# Notebook: a 71-residue minibinder for eL31

The target is the large ribosomal subunit protein eL31 from Candidatus Verstraetearchaeota.

Target sequence: MSSEIIEEKVVTINLRRAYLASGKRAAPRAINIIRNIVKKIADTNEIKISNEVNMAIWSRGKGKTLRKISIKVQKLKDGTAKVILASS

Starting binder: QKKIYIELKKDGDYYIYIFKFPYDGYKDDDYIEKVIDIIEEIFFEYDDDIDYVEETKREDYFEIIVVLKAD

A model of the two together, with the target as the first chain:
């Protein structure tokens, strides 16, 4: 299916909440925070987070998660929301 | 000369600031970058309270929404 983009937003998300309790679960919590915000912004449950965003979050390791992340939220014609790094 | 629109909404524990910066013949990255710098300066002391910031290029204005979580 064509990945035609019908709407695009740059979103900067505060990920501080991801590591308030335990560093070991910081990356899964960061991904969940991103998902929940993108669901709100794009009004969809069909979210595809790019490998680059995943790698940016997971490569920080325990206790060194990104404090903030800037992403582009791209809503596609088929209703899917793609999430890519804003700086890429 | 055009005016900046500012609106504040409260939604539960969230404070939502909506800024609309009209394009004044300038719809380029230099203008948008200056607008973003202004917003960052305004919210500098509240940076930890910001949940997220949305930036949207509309036809007639550049829109920035700053969402803060109170307490």
């Amino acid at each position: 299916m064509s990945s035609e983009i019908i709407e695009e937003k740059v979103v900067t998300i505060n990920l501080r909440r991801a590591y308030l309790a335990s560093g070991k679960r910081a990356a899964p919590r960061a991904i969940n925070i991103i998902r929940n915000i993108v669901k709100k912004i794009a009004d969809t449950n069909e979210i595809k987070i790019s490998n680059e965003v995943n790698m940016a979050i997971w490569s920080r390791g325990k206790g060194k998660t990104l404090r903030k992340i800037s992403i582009k939220v791209q809503k596609l014609k088929d209703g899917t929301a793609k999430v890519i790094l804003a700086s890429s | 000369q055009k005016k900046i629109y500012i609106e504040l909404k409260k939604d539960g524990d969230y404070y939502i600031y909506i800024f609309k910066f009209p394009y004044d013949g300038y719809k380029d990255d230099d203008y948008i970058e200056k607008v973003i710098d202004i917003i960052e300066e305004i919210f500098f002391e509240y940076d930890d309270d910001i949940d997220y910031v949305e930036e949207t290029k509309r036809e007639d204005y550049f829109e920035i929404i700053v969402v803060l979580k109170a307490d």

Every structure and every verdict on binding below is computed; none has been measured.

## 1. E40->N

Candidate 1 carries one substitution in helix 1 of the binder, E40->N. It is predicted to strengthen binding and becomes the parent. The starting design has no reliable placement on the target, so E40's earlier role can't be read. N40 removes a negative charge, yet makes no lasting contact with the target itself, so the contacts leave the gain unexplained.

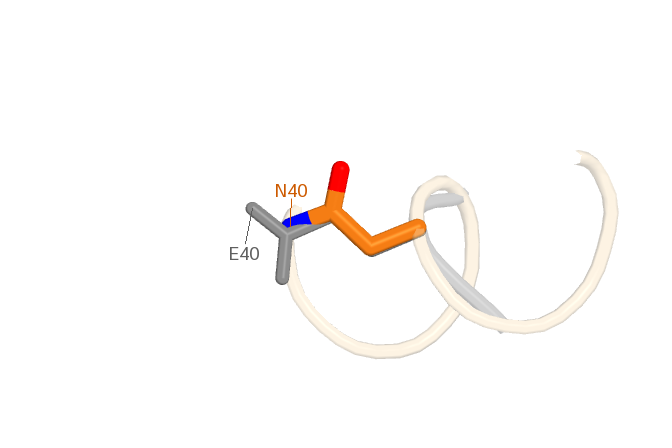
E40->N in close-up, old side chain gray and new one orange; target residues would be blue, but none is close enough to be drawn. Here and below, any dashes link polar atoms that lie close in one sampled model; the text counts only contacts that most of the models share.

## 2. E55->P

Candidate 2 makes the substitution E55->P in strand 3 of the binder. It is predicted to weaken binding severely, so the parent stays. In the parent, E55 pairs backbone to backbone with the target's V10 and also rests its side chain there. With P55 the model finds no dependable placement. Proline has no backbone N-H and suits strands poorly, which probably disrupts this pairing.

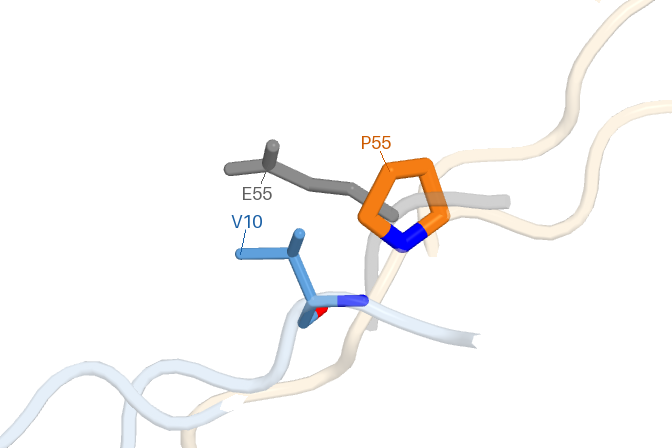
E55->P laid onto the parent's pose, with the target's V10.

## 3. D48->Q / D51->A / E54->D / T56->G

Candidate 3 combines four substitutions: D48->Q in a loop, and D51->A, E54->D and T56->G in strand 3. Binding is predicted to weaken severely, and the parent is kept. There, D48 forms salt bridges with the target's R16 and R67, D51 with R17, and E54 with K9, while T56 lies against K9. The candidate has no dependable placement. Losing negative charge opposite a basic surface may contribute, but the four changes can't be separated.

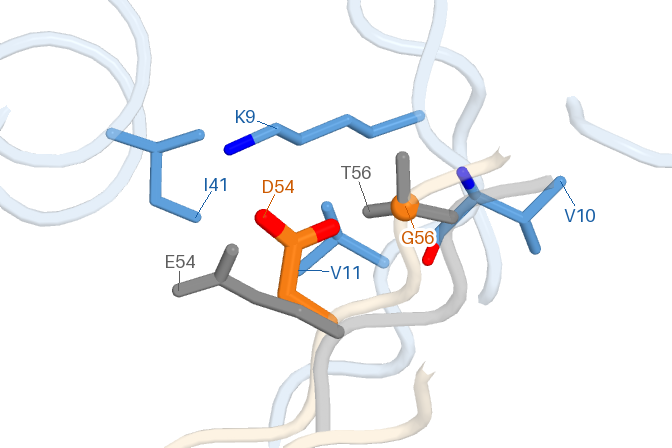
E54->D and T56->G laid onto the parent's pose, with the target's K9, V10, V11 and I41.

## 4. D51->Y

Candidate 4 tests D51->Y alone, at the start of strand 3. It is predicted to strengthen binding and is carried forward. The backbone pairing with the target's N14 survives. The side chain gives up its salt bridge with R17 and instead covers I33 and I37, a fair exchange if the large aromatic ring buries greasy surface there. Nearby, the binder's D48 swaps its salt bridge with R16 for a backbone hydrogen bond to the same residue, and K69 now meets R17.

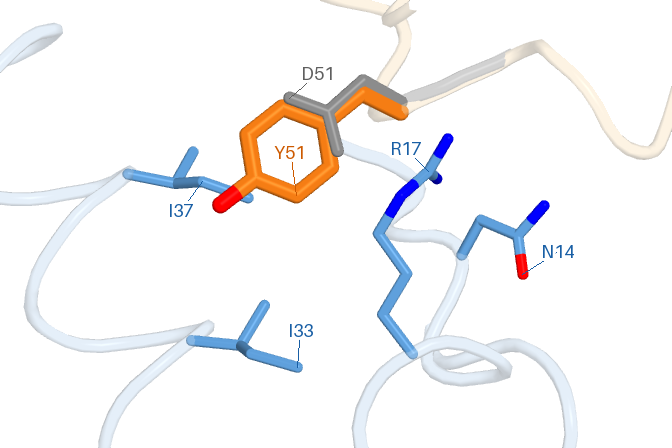
D51->Y in close-up, with the target's N14, R17, I33 and I37.

## 5. E54->K

Candidate 5 reverses a charge in mid-strand 3 with E54->K. The substitution is predicted to weaken binding severely; the parent stands. E54 forms a salt bridge with the target's K9 and touches I41. K54 would set a positive charge near K9, and the likely repulsion fits the loss of any dependable placement.

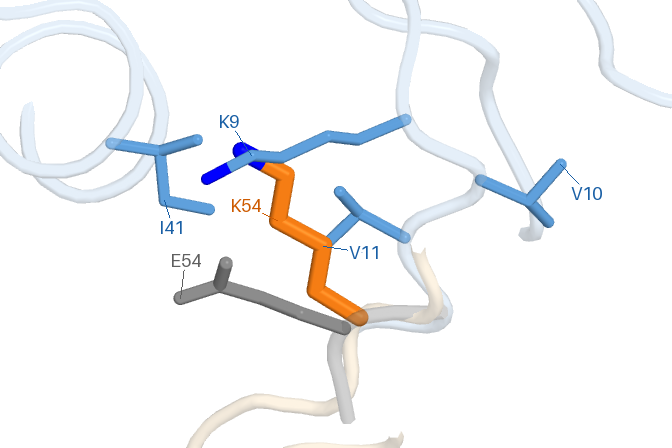
E54->K laid onto the parent's pose, with the target's K9, V10, V11 and I41.

## 6. I50->V / E54->V

Candidate 6 pairs I50->V, in the loop before strand 3, with E54->V in the strand. Together they are predicted to strengthen binding, and both enter the parent. Residue 50 keeps its backbone hydrogen bond to the target's N14. At 54 the salt bridge with K9 disappears, but valine rests against K9 and V11. A greasy side chain probably suits V11 better than a charged one, though the pair was not split. The binder's R58 also loses a salt bridge with the target's E7.

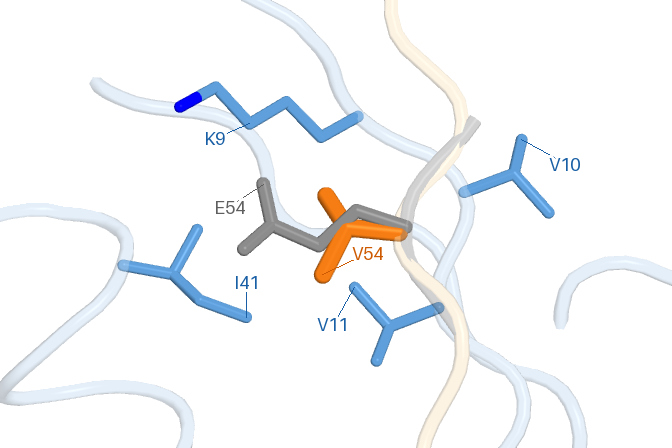
E54->V in close-up, with the target's K9, V10, V11 and I41.

## 7. V53->A

Candidate 7 trims a side chain in the middle of strand 3, V53->A. It is predicted to weaken binding severely and is not adopted. V53 meets the target through backbone pairing with T12, and its side chain has no listed contact. With A53 no dependable placement remains. Alanine favors strands less than valine does, but the contacts alone don't explain so large a drop.

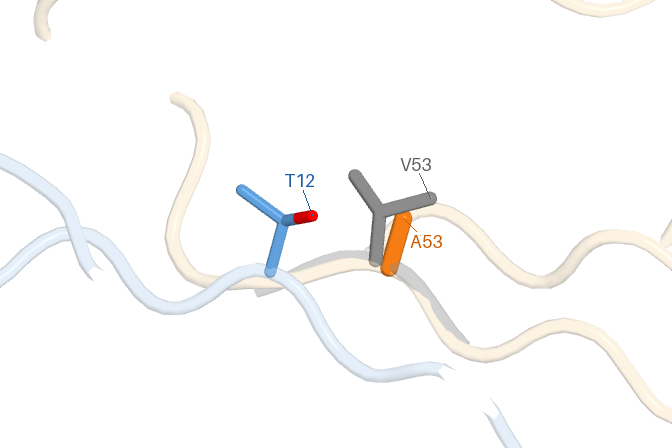
V53->A laid onto the parent's pose, with the target's T12.

## 8. Y52->I

Candidate 8 replaces an aromatic residue of strand 3 through Y52->I. Binding is predicted to weaken severely, and the parent is unchanged. Y52 spreads over the target's V11, I13 and I37. Isoleucine is greasy too, but smaller and without a ring, so it probably covers less of this patch; the model gives no dependable placement.

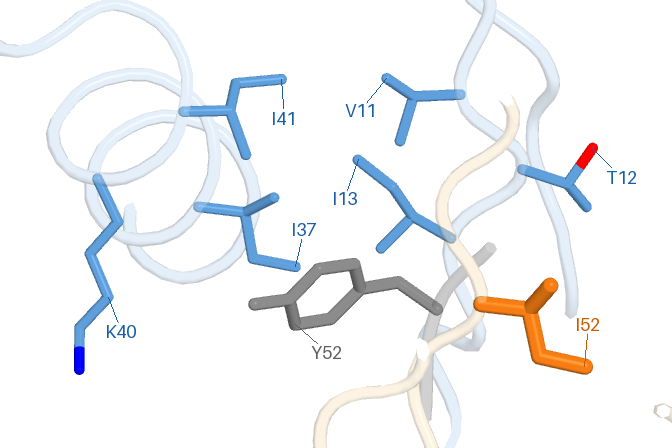
Y52->I in close-up, with the target's V11, T12, I13, I37, K40 and I41.

## 9. V53->L

Candidate 9 enlarges the side chain at the same strand position as candidate 7, with V53->L. This substitution, too, is predicted to weaken binding severely, and V53 remains. Here the placement survives, and so does the backbone pairing with the target's T12. The binder's F44 even gains contact with T12, and D48 a salt bridge with R16, while D47 loses one with K68. These shifts don't account for the size of the drop.

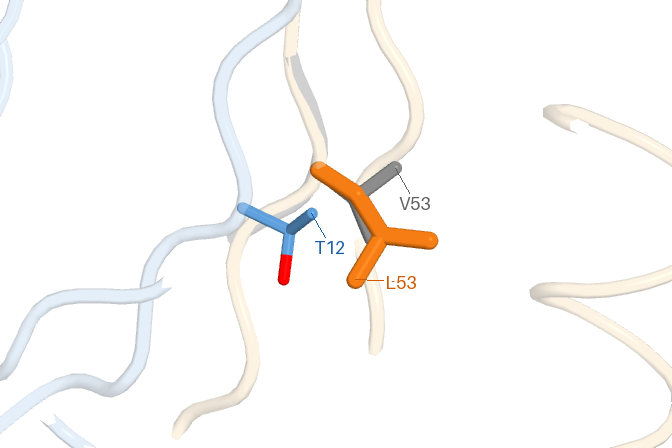
V53->L in close-up, with the target's T12.

## 10. D30->K / Y51->E / E55->T / K69->R

Candidate 10 joins D30->K in helix 1, Y51->E and E55->T in strand 3, and K69->R in strand 4. The set is predicted to strengthen binding, and all four become part of the parent. Residue 30 has no steady contact before or after. E51 keeps the backbone pairing with the target's N14 and trades contact with I33 and I37 for a salt bridge with R17. T55 keeps its pairing with V10 but not the side-chain contact. R69 still lies along R17 despite the like charge. From helix 1, I36 now reaches V10, and N40 hydrogen-bonds to T12. The opposite charges of E51 and R17 may help, but no single change can be credited.

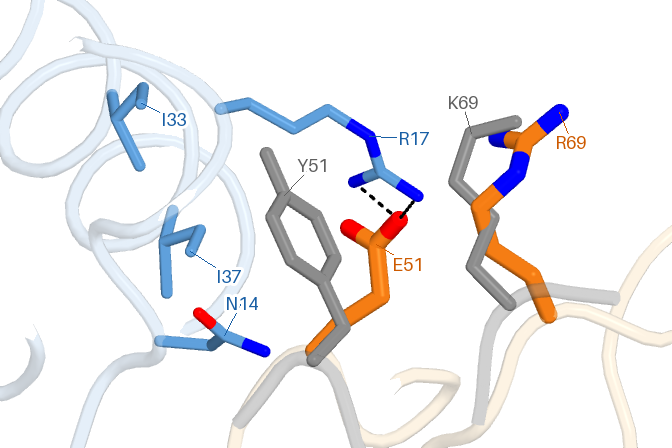
Y51->E and K69->R in close-up, with the target's N14, R17, I33 and I37.

## 11. V53->A

Candidate 11 repeats V53->A, now in the newer parent. Predicted binding is essentially unchanged, and V53 is retained. A53 keeps the backbone pairing with the target's T12, the only contact listed for V53. The cost of this substitution evidently depends on the rest of the binder; perhaps the newer parent is held more firmly.

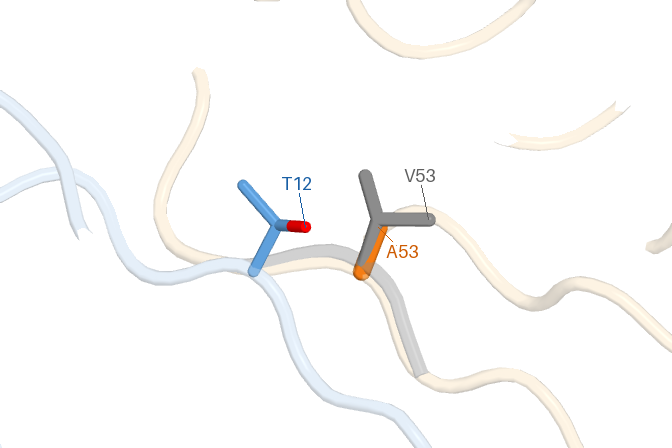
V53->A in the newer parent, with the target's T12.

## 12. K34->R / V53->A

Candidate 12 adds K34->R, in helix 1, to V53->A. Predicted binding holds level, so neither substitution is adopted. Residue 34 touches nothing steadily as lysine or arginine, and both carry a positive charge. A53 again pairs with the target's T12, and the binder's F44 gains a backbone hydrogen bond to R16 without visible benefit.

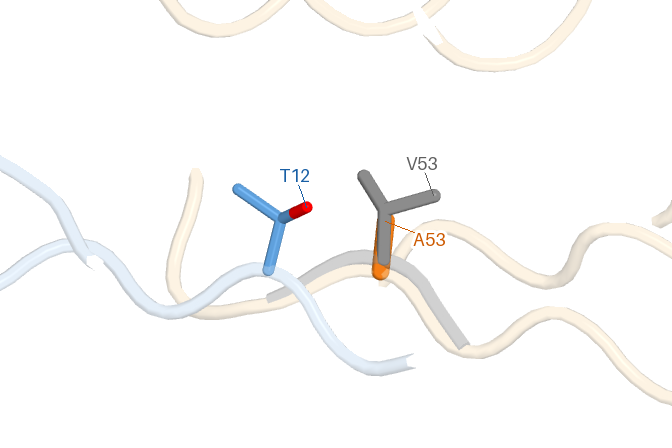
V53->A in close-up, from the candidate that also carries K34->R, with the target's T12.

## 13. F44->Y / D48->I / V50->K / E51->K

Candidate 13 changes F44->Y in helix 1, D48->I and V50->K in the loop, and E51->K in strand 3. It is predicted to weaken binding severely, and the parent stays. F44 nestles among the target's T12, I13, N14 and K68; D48 and E51 form salt bridges with R16 and R17; V50 offers a backbone hydrogen bond to N14. No dependable placement remains. Swapping acids for lysine or a neutral residue beside arginines is a likely handicap, though the share of each change is unknown.

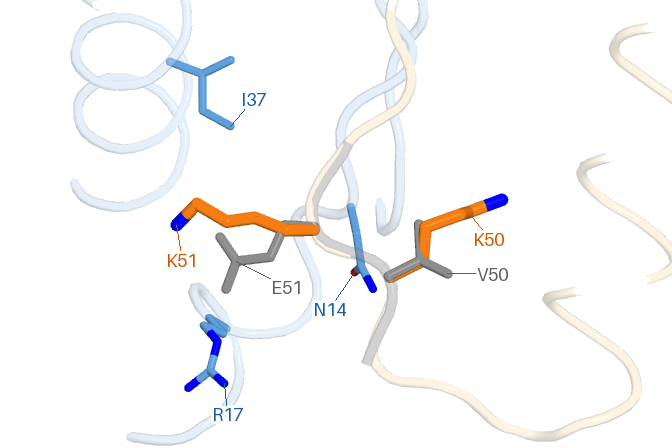
V50->K and E51->K in close-up, with the target's N14, R17 and I37.

## 14. E41->D

Candidate 14 shortens an acidic side chain in helix 1, E41->D. Binding is predicted to stay about the same, and E41 is kept. Neither residue makes steady contact with the target, and the charge is the same, which fits the flat result.

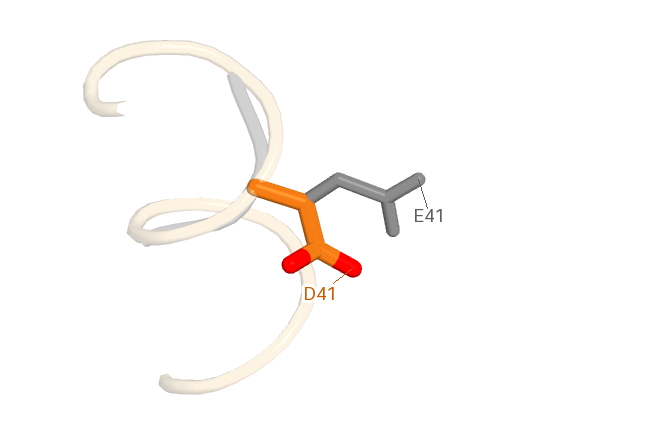
E41->D in close-up; no target residue is close enough to be drawn.

## 15. V54->D

Candidate 15 puts an acid back into mid-strand 3 with V54->D. It is predicted to weaken binding severely, leaving the parent in place. V54 lies against the target's K9, V11 and I41. D54 gains a salt bridge with K9 but loses that greasy cover, and the binder's I36 lets go of V10. One charge pair probably can't repay the lost hydrophobic contact.

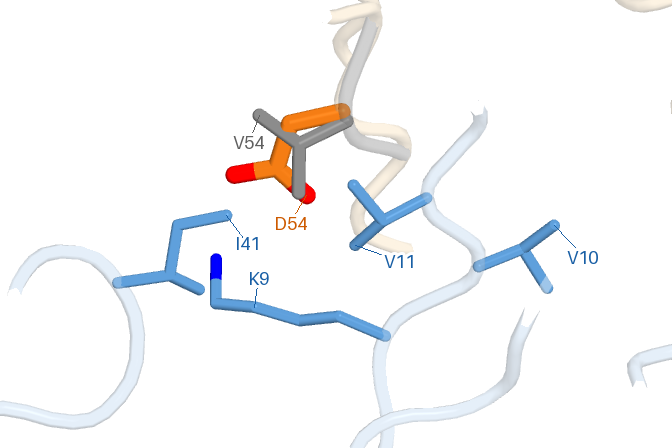
V54->D in close-up, with the target's K9, V10, V11 and I41.

## 16. Y14->M / N40->L / E51->Y / V53->L

Candidate 16 combines Y14->M in strand 2, N40->L in helix 1, and E51->Y and V53->L in strand 3. Binding is predicted to weaken severely, and none of the four is kept. M14 leans on the target's K40, L40 on K68, Y51 on I37 and L53 on T12, while the backbone pairings with N14 and T12 persist. Against that, N40's hydrogen bond to T12 and E51's salt bridge with R17 vanish, and I36 and F44 lose helix contacts. The lost polar partners may matter, but the causes can't be separated.

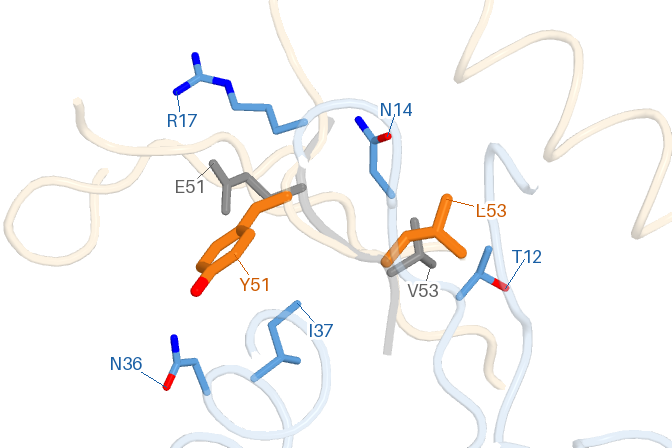
E51->Y and V53->L in close-up, with the target's T12, N14, R17, N36 and I37.

## The best design

Candidate 10 is the overall best, with predicted binding far stronger than the start's. It differs by D30->K, E40->N, I50->V, D51->E, E54->V, E55->T and K69->R.

Final binder: QKKIYIELKKDGDYYIYIFKFPYDGYKDDKYIEKVIDIINEIFFEYDDDVEYVVTTKREDYFEIIVVLRAD

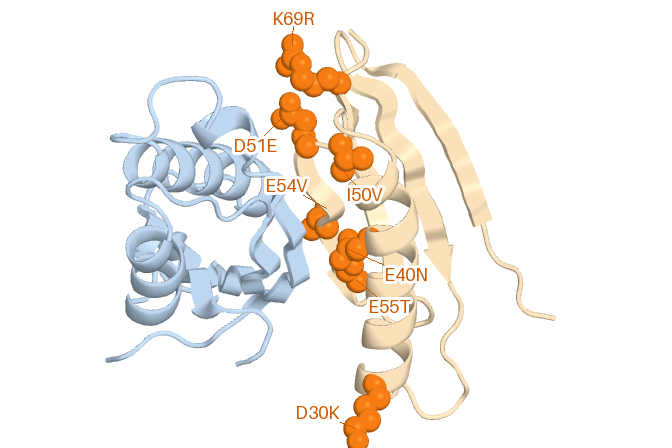
The whole final complex, target pale blue and binder pale orange, with side chains that differ from the start as orange spheres.

## What this target wants from a binder

The predictions favor a binder strand laid along the target's K9 to N14. Residues 51, 53 and 55 pair with N14, T12 and V10 through their backbones, so strand-friendly residues belong here; proline at 55 fared very badly.

Between them, Y52 and V54 cover V11 and I41, with Y52 also reaching I13 and I37. Keep 52 aromatic, since isoleucine failed there, and 54 greasy: lysine and aspartate each failed alone. Valine suits 53. Alanine matched it only in the later parent, and leucine did poorly alone and in a group.

Helix 1 adds I36 against V10, N40 on T12, and F44 across T12 to N14 and K68. Greasy side chains at 36 and 44 and a small polar one at 40 fit these contacts, though changes at 44 and the leucine at 40 were tried only in groups.

Near R16 and R17, acids at 48 and 51 are favored. The evidence is softer here: tyrosine at 51 beat aspartate in an early parent, and glutamate arrived alongside other changes. Avoid adding positive charge beside K9, and be wary of it near R17, although R69 is tolerated there.